# Substitutions in a minibinder against otoconin-22

The target is the phospholipase A2 homolog otoconin-22 from *Xenopus laevis*.

Target sequence: TPAQFDEMIKVTTIIYGLANFSDYGCHCGLNNQGMPVDDIDWCCHSQDCCYNKAEMSGCNPVTQTYRFYVEEQKKVECMKASNRCEKMICECDEKAANCFRKELEDYNIYFRNFSSLGACRGPRPFC

Starting minibinder sequence: SADEEERERIARILERLIRQVVDYIRRAPSPAQAAALKAEFIREASRVFKVSPDSLRRAIDLLLQ

Co-folded model of the target and the binder:
Amino acid sequence: TPAQFDEMIKVTTIIYGLANFSDYGCHCGLNNQGMPVDDIDWCCHSQDCCYNKAEMSGCNPVTQTYRFYVEEQKKVECMKASNRCEKMICECDEKAANCFRKELEDYNIYFRNFSSLGACRGPRPFC
Amino acid sequence: SADEEERERIARILERLIRQVVDYIRRAPSPAQAAALKAEFIREASRVFKVSPDSLRRAIDLLLQ
Repeated sequence: TPAQFDEMIKVTTIIYGLANFSDYGCHCGLNNQGMPVDDIDWCCHSQDCCYNKAEMSGCNPVTQTYRFYVEEQKKVECMKASNRCEKMICECDEKAANCFRKELEDYNIYFRNFSSLGACRGPRPFC
Repeated sequence: SADEEERERIARILERLIRQVVDYIRRAPSPAQAAALKAEFIREASRVFKVSPDSLRRAIDLLLQ
């Protein structure tokens, strides 16, 4: 669920309180149009694709709960899933959280609330 | 070492964020909004990076000169 993903990114990113990964670039959050603006936004585009695949399989990222644990170096790993949807959704979130950690040095505060500026136009990349 | 590399990474992130916030403050539509942005950043970054608010304030003020 979004609450569990929020817990994941608190662990993987040290700037959580300053960063807004729920409204960043063109693909982080509810908006998903246009080209991703940076590698963090690409992390979000990939998560959107992952969620779409899970939804096509009958899973719901909004309601599906899961558990994870923290490894050394602030990486997260999904616990053994009890069902397919738990596995798919947790893996979507795990990949996104670790992707944010990898790309964190390039975080750009100007891309917060970016979609409201009208710059997210045109086709989005295929999954 | 891995610990030293992580500390250096954190320092680079903080330095980059300070420069971004200074630029954002310069573009603020009013002095009140500039002051609010500065105060909010200092409060949050002091908590997140565990550095003194005074050190952050001095770094920001130096770059705003």

Every structure and effect reported here comes from a computational prediction, and none has been measured.

## p.Ile13Val and p.Glu44Asp

Combining p.Ile13Val in binder helix 1 with p.Glu44Asp in helix 2 leaves the prediction essentially unchanged. Both shorten a side chain while preserving its character. Neither this mutant nor the starting design has a reliable placement on the target, so contacts cannot be compared. The starting design remains the parent.

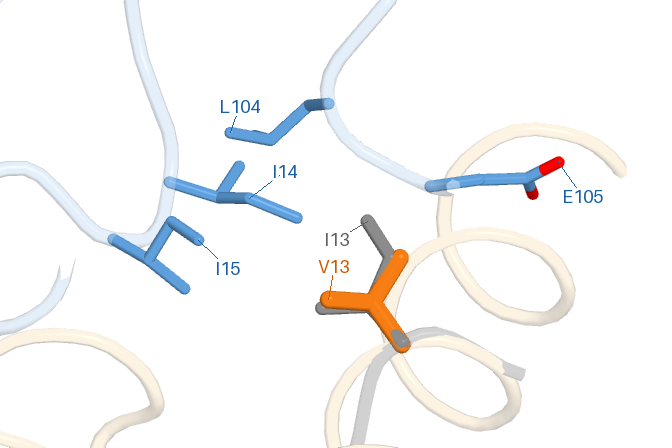
Close-up of p.Ile13Val, with the old side chain gray, the new one orange, and target Ile14, Ile15, Leu104 and Glu105 blue. The close-ups each come from a single predicted structure, whose polar contacts are dashed; the description keeps to bonds found in a majority of the models.

## p.Arg9Asn and p.Gln20His

The predicted effect of p.Arg9Asn with p.Gln20His is negative. Helix 1 loses a positive charge and acquires an imidazole ring, but the binder's position stays uncertain and no contact explains the result. Neither substitution is kept.

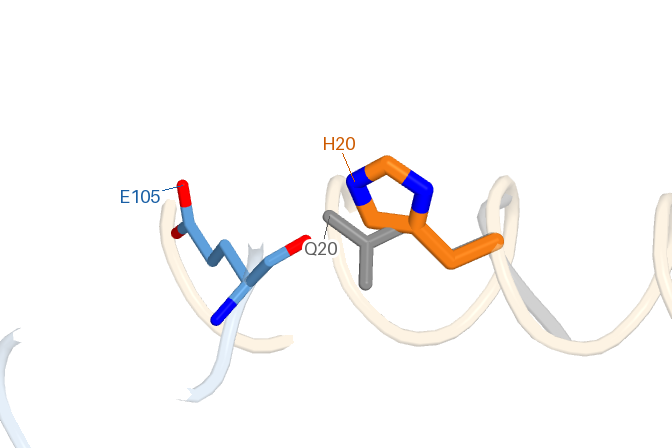
p.Gln20His with target Glu105, the old binder superimposed on the new pose.

## p.Tyr24Arg and p.Lys50Gln

Together, p.Tyr24Arg and p.Lys50Gln give a large predicted gain. The binder now settles into a defined position, where Arg24 in helix 1 lies against target Tyr110. Gln50, in a loop, has no consistent partner on the target.

Arginine's long chain and flat, charged tip suit an aromatic neighbour, which may help to locate the helix. The substitutions arrive together, however, so neither can be credited alone. This mutant becomes the parent.

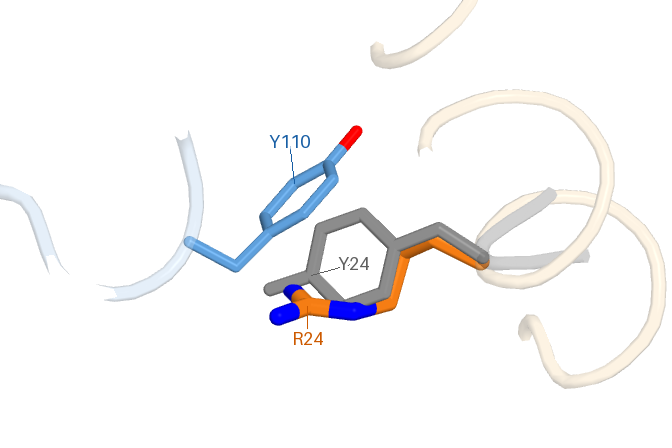
p.Tyr24Arg with target Tyr110, the old binder superimposed on the new pose.

## p.Arg12Asn and p.Val48Ile

With p.Arg12Asn and p.Val48Ile, the design is far less likely to bind, by the model. In the parent, Arg12 in helix 1 forms a salt bridge with target Glu105, while Val48 in helix 2 rests against target Ile15, Gly17 and Leu18. The mutant has no dependable placement. Neutral asparagine cannot replace the ion pair, and isoleucine may crowd the space that valine fills; either could be responsible. The parent stands.

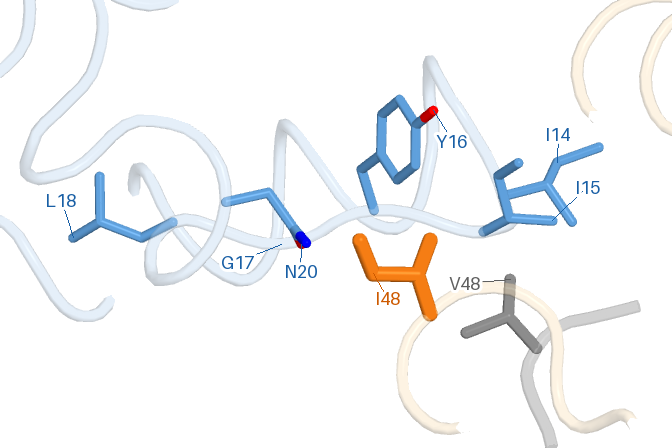
p.Val48Ile with target Ile14 through Leu18 and Asn20.

## p.Ile13Val

Made alone in the present parent, p.Ile13Val brings a large predicted loss. Ile13 reaches from helix 1 to target Ile14, Ile15, Leu104 and Glu105, joining two stretches of the target chain. Valine is only one carbon smaller, yet the binding mode becomes uncertain, suggesting that this reach matters. The same substitution probably passed unnoticed in the starting design because there was no defined interface to disturb. Ile13 stays.

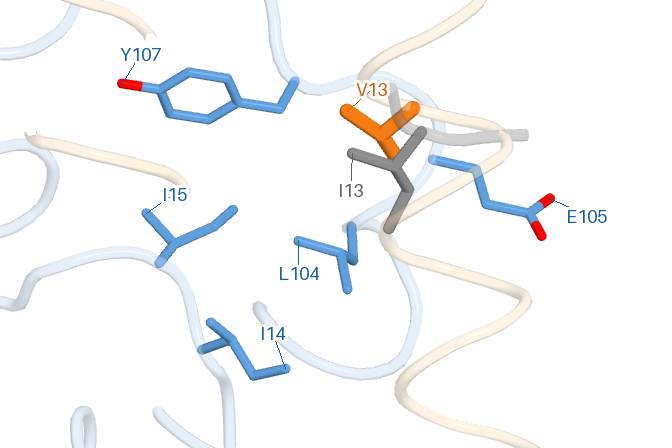
p.Ile13Val with target Ile14, Ile15, Leu104, Glu105 and Tyr107.

## p.Arg16Glu and p.Val48Leu

For p.Arg16Glu with p.Val48Leu, the predicted effect is strongly negative. The parent's Arg16, in helix 1, hydrogen-bonds to the backbone of target Glu105 and pairs with target Asp106. Glutamate would bring a negative charge to this acidic loop, while leucine would alter the fit against target Ile15, Gly17 and Leu18. Either might explain why the model can no longer place the binder reliably, and both are discarded.

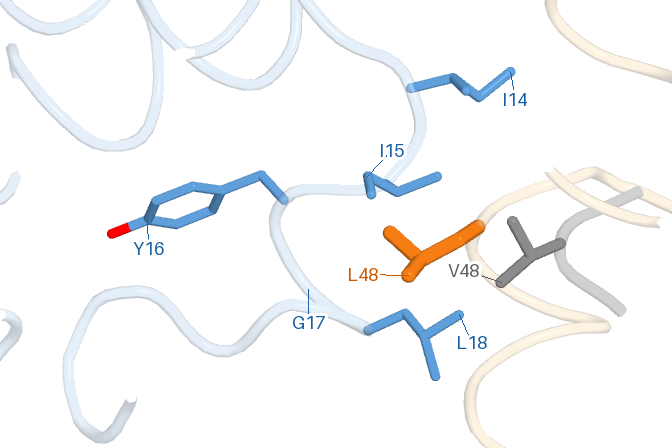
p.Val48Leu with target Ile14 through Leu18.

## p.Arg9Leu and p.Ile13Gln

A large predicted loss follows from p.Arg9Leu and p.Ile13Gln, both in helix 1. Although close to the positive charge of target Arg101, the parent's Arg9 hydrogen-bonds to the target backbone at Arg101 and Lys102, and lies along target Glu105 in a salt bridge. Leucine can make none of these polar interactions, and glutamine puts an amide into the largely nonpolar site of Ile13. Both plausibly contribute to the mutant's undefined position. The parent is retained.

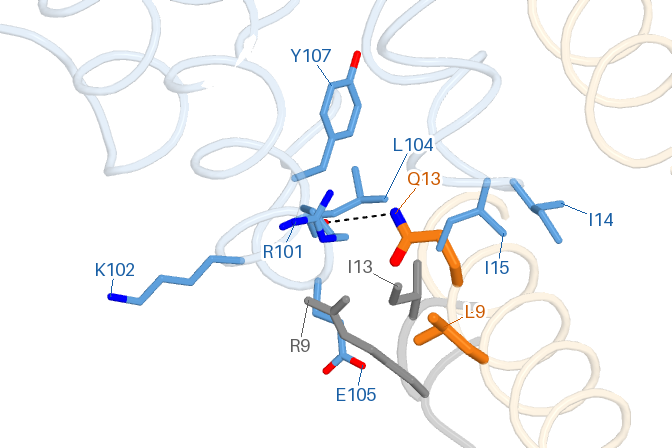
p.Ile13Gln and p.Arg9Leu with target Ile14, Ile15, Arg101, Lys102, Leu104, Glu105 and Tyr107.

## p.Leu17Asn

The predicted effect of p.Leu17Asn, in helix 1, is positive. Leucine touches target Leu18, whereas asparagine hydrogen-bonds to the backbone of target Tyr107 and Ile109 and rests against Ile109. An amide can both donate and accept hydrogen bonds, which suits an exposed loop backbone.

The binder also shifts. Its Glu6 meets target Ile14, its Ile10 moves from target Ile14 to Ile15 and Tyr16, and its Ile13 leaves target Ile14 and Ile15. The gain may therefore reflect both the new bonds and the new seating. Asn17 is carried forward.

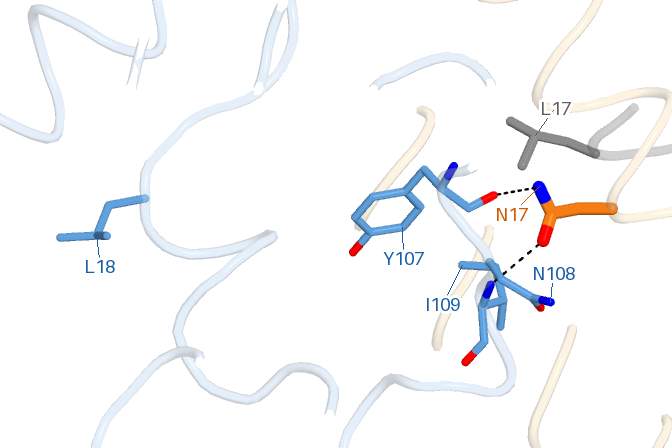
p.Leu17Asn with target Leu18, Tyr107, Asn108 and Ile109.

## p.Arg16Lys

By the model, p.Arg16Lys makes the design more likely to bind. In the shifted parent, Arg16 lies against target Asp106 and hydrogen-bonds to the target backbone from Glu105 to Tyr107. Lysine exchanges these contacts for a salt bridge with Asp106, and binder Ile10 loses touch with target Tyr16. A well-placed ion pair appears to be worth more here than the backbone bonds it replaces. The mutant becomes the parent.

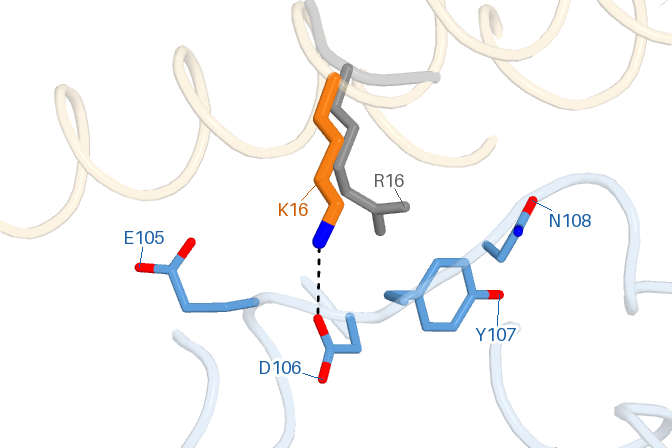
p.Arg16Lys with target Glu105 through Asn108.

## p.Arg9Tyr and p.Glu44Arg

Pairing p.Arg9Tyr with p.Glu44Arg produces a large predicted loss. Tyr9 touches target Ile14, Leu104 and Glu105 and bonds to the Glu105 backbone, but lacks arginine's salt bridge to Glu105 and its bond to the Arg101 backbone. In helix 2, Arg44 gives up glutamate's salt bridge with target Arg112, instead touching target Ile109 and bonding to the backbone of both.

Binder Gln20 gains a hydrogen bond to target Asn108, while binder Asn17 and Ala45 no longer rest on Ile109. The new contacts apparently fail to repay the lost charge pairing and packing, and the parent is kept.

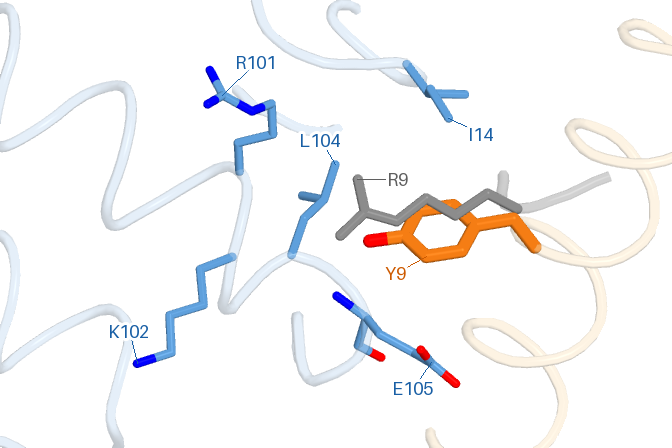
p.Arg9Tyr with target Ile14, Arg101, Lys102, Leu104 and Glu105.

## p.Ile42Val and p.Arg47Glu

The helix 2 substitutions p.Ile42Val and p.Arg47Glu have a negative predicted effect. Glu47 replaces a like-charge approach to target Arg112 with a salt bridge, and neither residue at position 42 consistently touches the target. The contacts thus do not explain the loss. Valine might support the binder's own fold less well, but its effect is not isolated. Neither substitution is adopted.

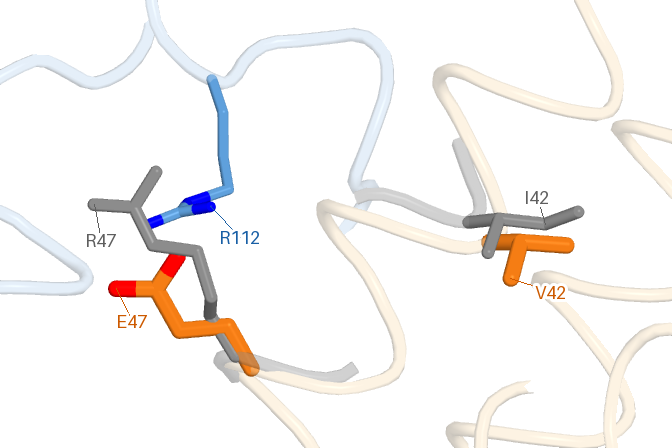
p.Arg47Glu and p.Ile42Val with target Arg112.

## p.Arg12Ala and p.Glu44Asp

The model rates the mutant carrying p.Arg12Ala and p.Glu44Asp as much less likely to bind. Ala12 loses the salt bridge to target Glu105. Asp44 keeps its charge but only grazes target Ile109 and Arg112, seemingly too short to hold glutamate's ion pair. Binder Asn17 and Ala45 also lose their packing against Ile109, and binder Arg47 moves away from Arg112. Either broken salt bridge could matter, and the parent is unchanged.

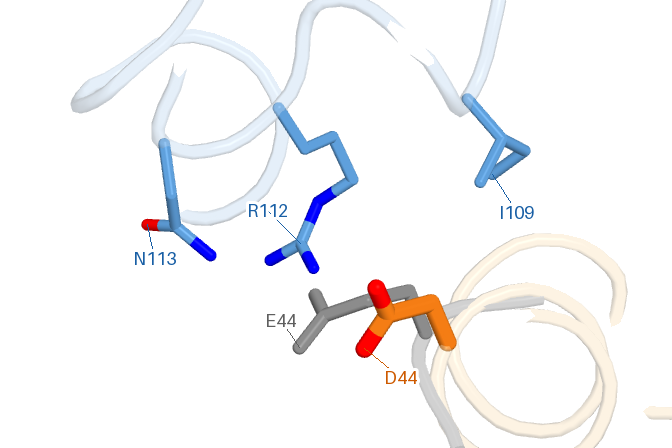
p.Glu44Asp with target Ile109, Arg112 and Asn113.

## p.Ala45Lys

The substitution p.Ala45Lys causes a large predicted loss. Alanine's methyl group in helix 2 sits against target Ile109; with lysine, the binder has no trustworthy placement. A long, charged side chain probably cannot be accommodated in this close nonpolar contact. Ala45 is retained.

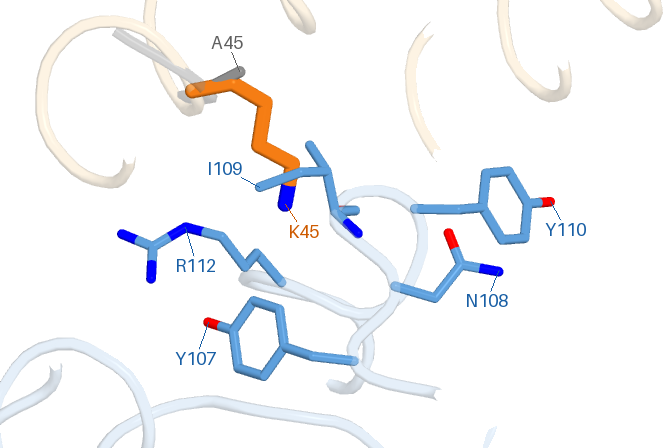
p.Ala45Lys, superimposed on the parent's pose, with target Tyr107 through Tyr110 and Arg112.

## p.Ile10Leu

The predicted effect of p.Ile10Leu is about neutral. In helix 1, isoleucine touches target Ile15, and leucine reaches both Ile14 and Ile15. This nonpolar patch seems to accept either branching pattern, with no evident benefit from the added contact. The parent keeps Ile10.

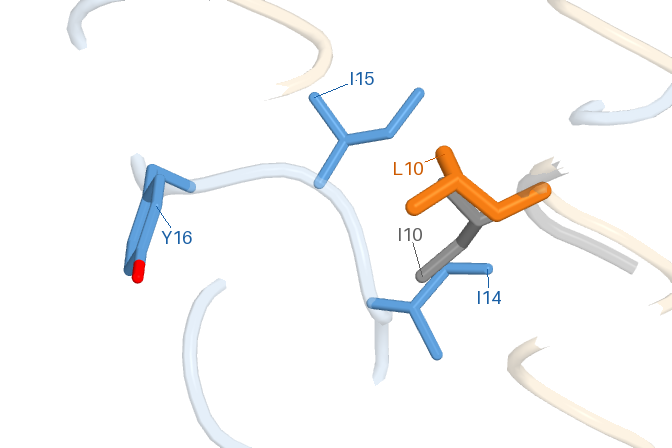
p.Ile10Leu with target Ile14, Ile15 and Tyr16.

## p.Glu44Leu and p.Phe49Met

Introducing p.Glu44Leu and p.Phe49Met into helix 2 has a strongly negative predicted effect. Leu44 touches target Ile109 but cannot pair with target Arg112. Met49 keeps phenylalanine's contact with Ile109 and loses that with target Tyr16, while binder Ala45 and Val48 both come away from Ile109. The missing charge, the missing aromatic ring or both may loosen the helix's fit. The mutant is set aside.

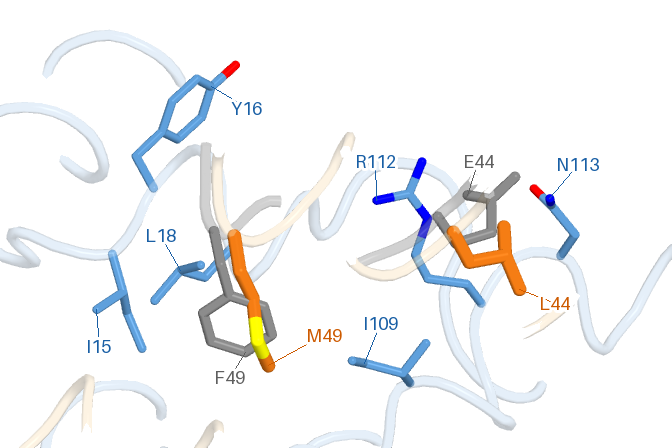
p.Glu44Leu and p.Phe49Met with target Ile15, Tyr16, Leu18, Ile109, Arg112 and Asn113.

## p.Glu44Arg

On its own, p.Glu44Arg gives a large predicted loss. The salt bridge with target Arg112 yields to a hydrogen bond with its backbone and a contact with target Ile109. Binder Val48 gains target Leu18 and binder Arg47 leaves Arg112, but binder Ala45 and Phe49 lose Ile109. Reversing the charge probably costs both the ion pair and the neighbouring packing. It could also account for the earlier loss alongside p.Arg9Tyr, leaving tyrosine's own effect unknown. Glu44 stays.

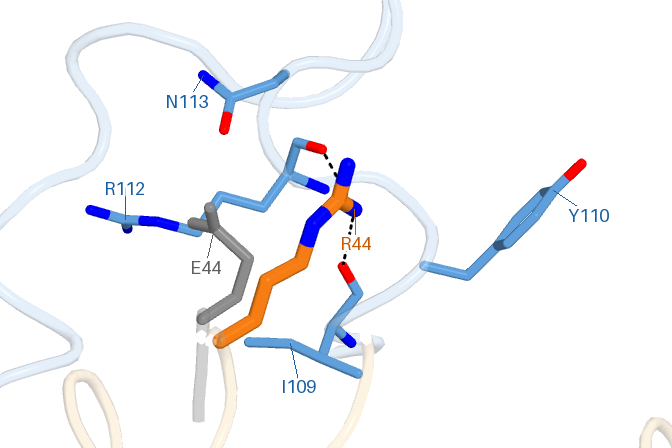
p.Glu44Arg with target Ile109, Tyr110, Arg112 and Asn113.

## The resulting design

The best design carries p.Arg16Lys, p.Leu17Asn, p.Tyr24Arg and p.Lys50Gln. Its interface is confidently modelled, and it shows a large predicted gain over the start.

Final sequence: SADEEERERIARILEKNIRQVVDRIRRAPSPAQAAALKAEFIREASRVFQVSPDSLRRAIDLLLQ

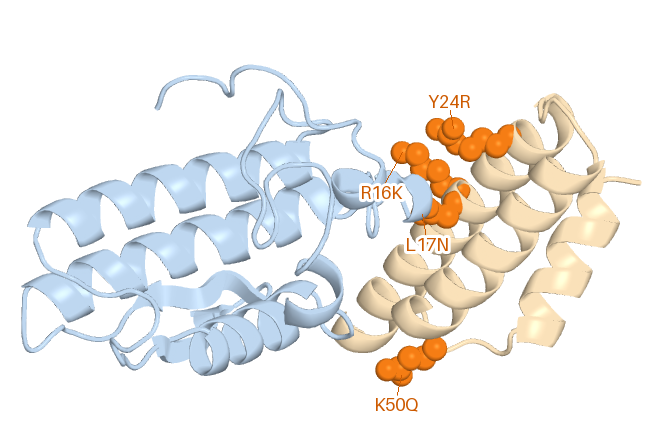
The final complex, with the target pale blue, the binder pale orange and side chains that differ from the start as orange spheres.

## What otoconin-22 asks of a binder

Along binder helix 1, the predictions favor positive charges facing the target's acidic loop: Arg9 and Arg12 for target Glu105, and lysine over arginine at position 16 for target Asp106. They also favor asparagine at position 17 to bond with that loop's backbone, and isoleucine at position 13 against target Leu104 and Glu105. Position 10 accepts isoleucine or leucine. Binder Arg24 meets target Tyr110, although its support, like that for Arg9 and Arg12, comes only from paired substitutions.

Along helix 2, the predictions favor glutamate at position 44 to reach target Arg112, and a nonpolar surface of Phe41, Ala45, Val48 and Phe49 around target Ile109, with the latter two also touching target Tyr16. The clearest changes to avoid, by the model, are shortening Ile13, reversing the charge of Glu44 and placing a long, charged residue at position 45. Enlarging Val48 and removing the ring of Phe49 are also suspect, though neither is tested alone.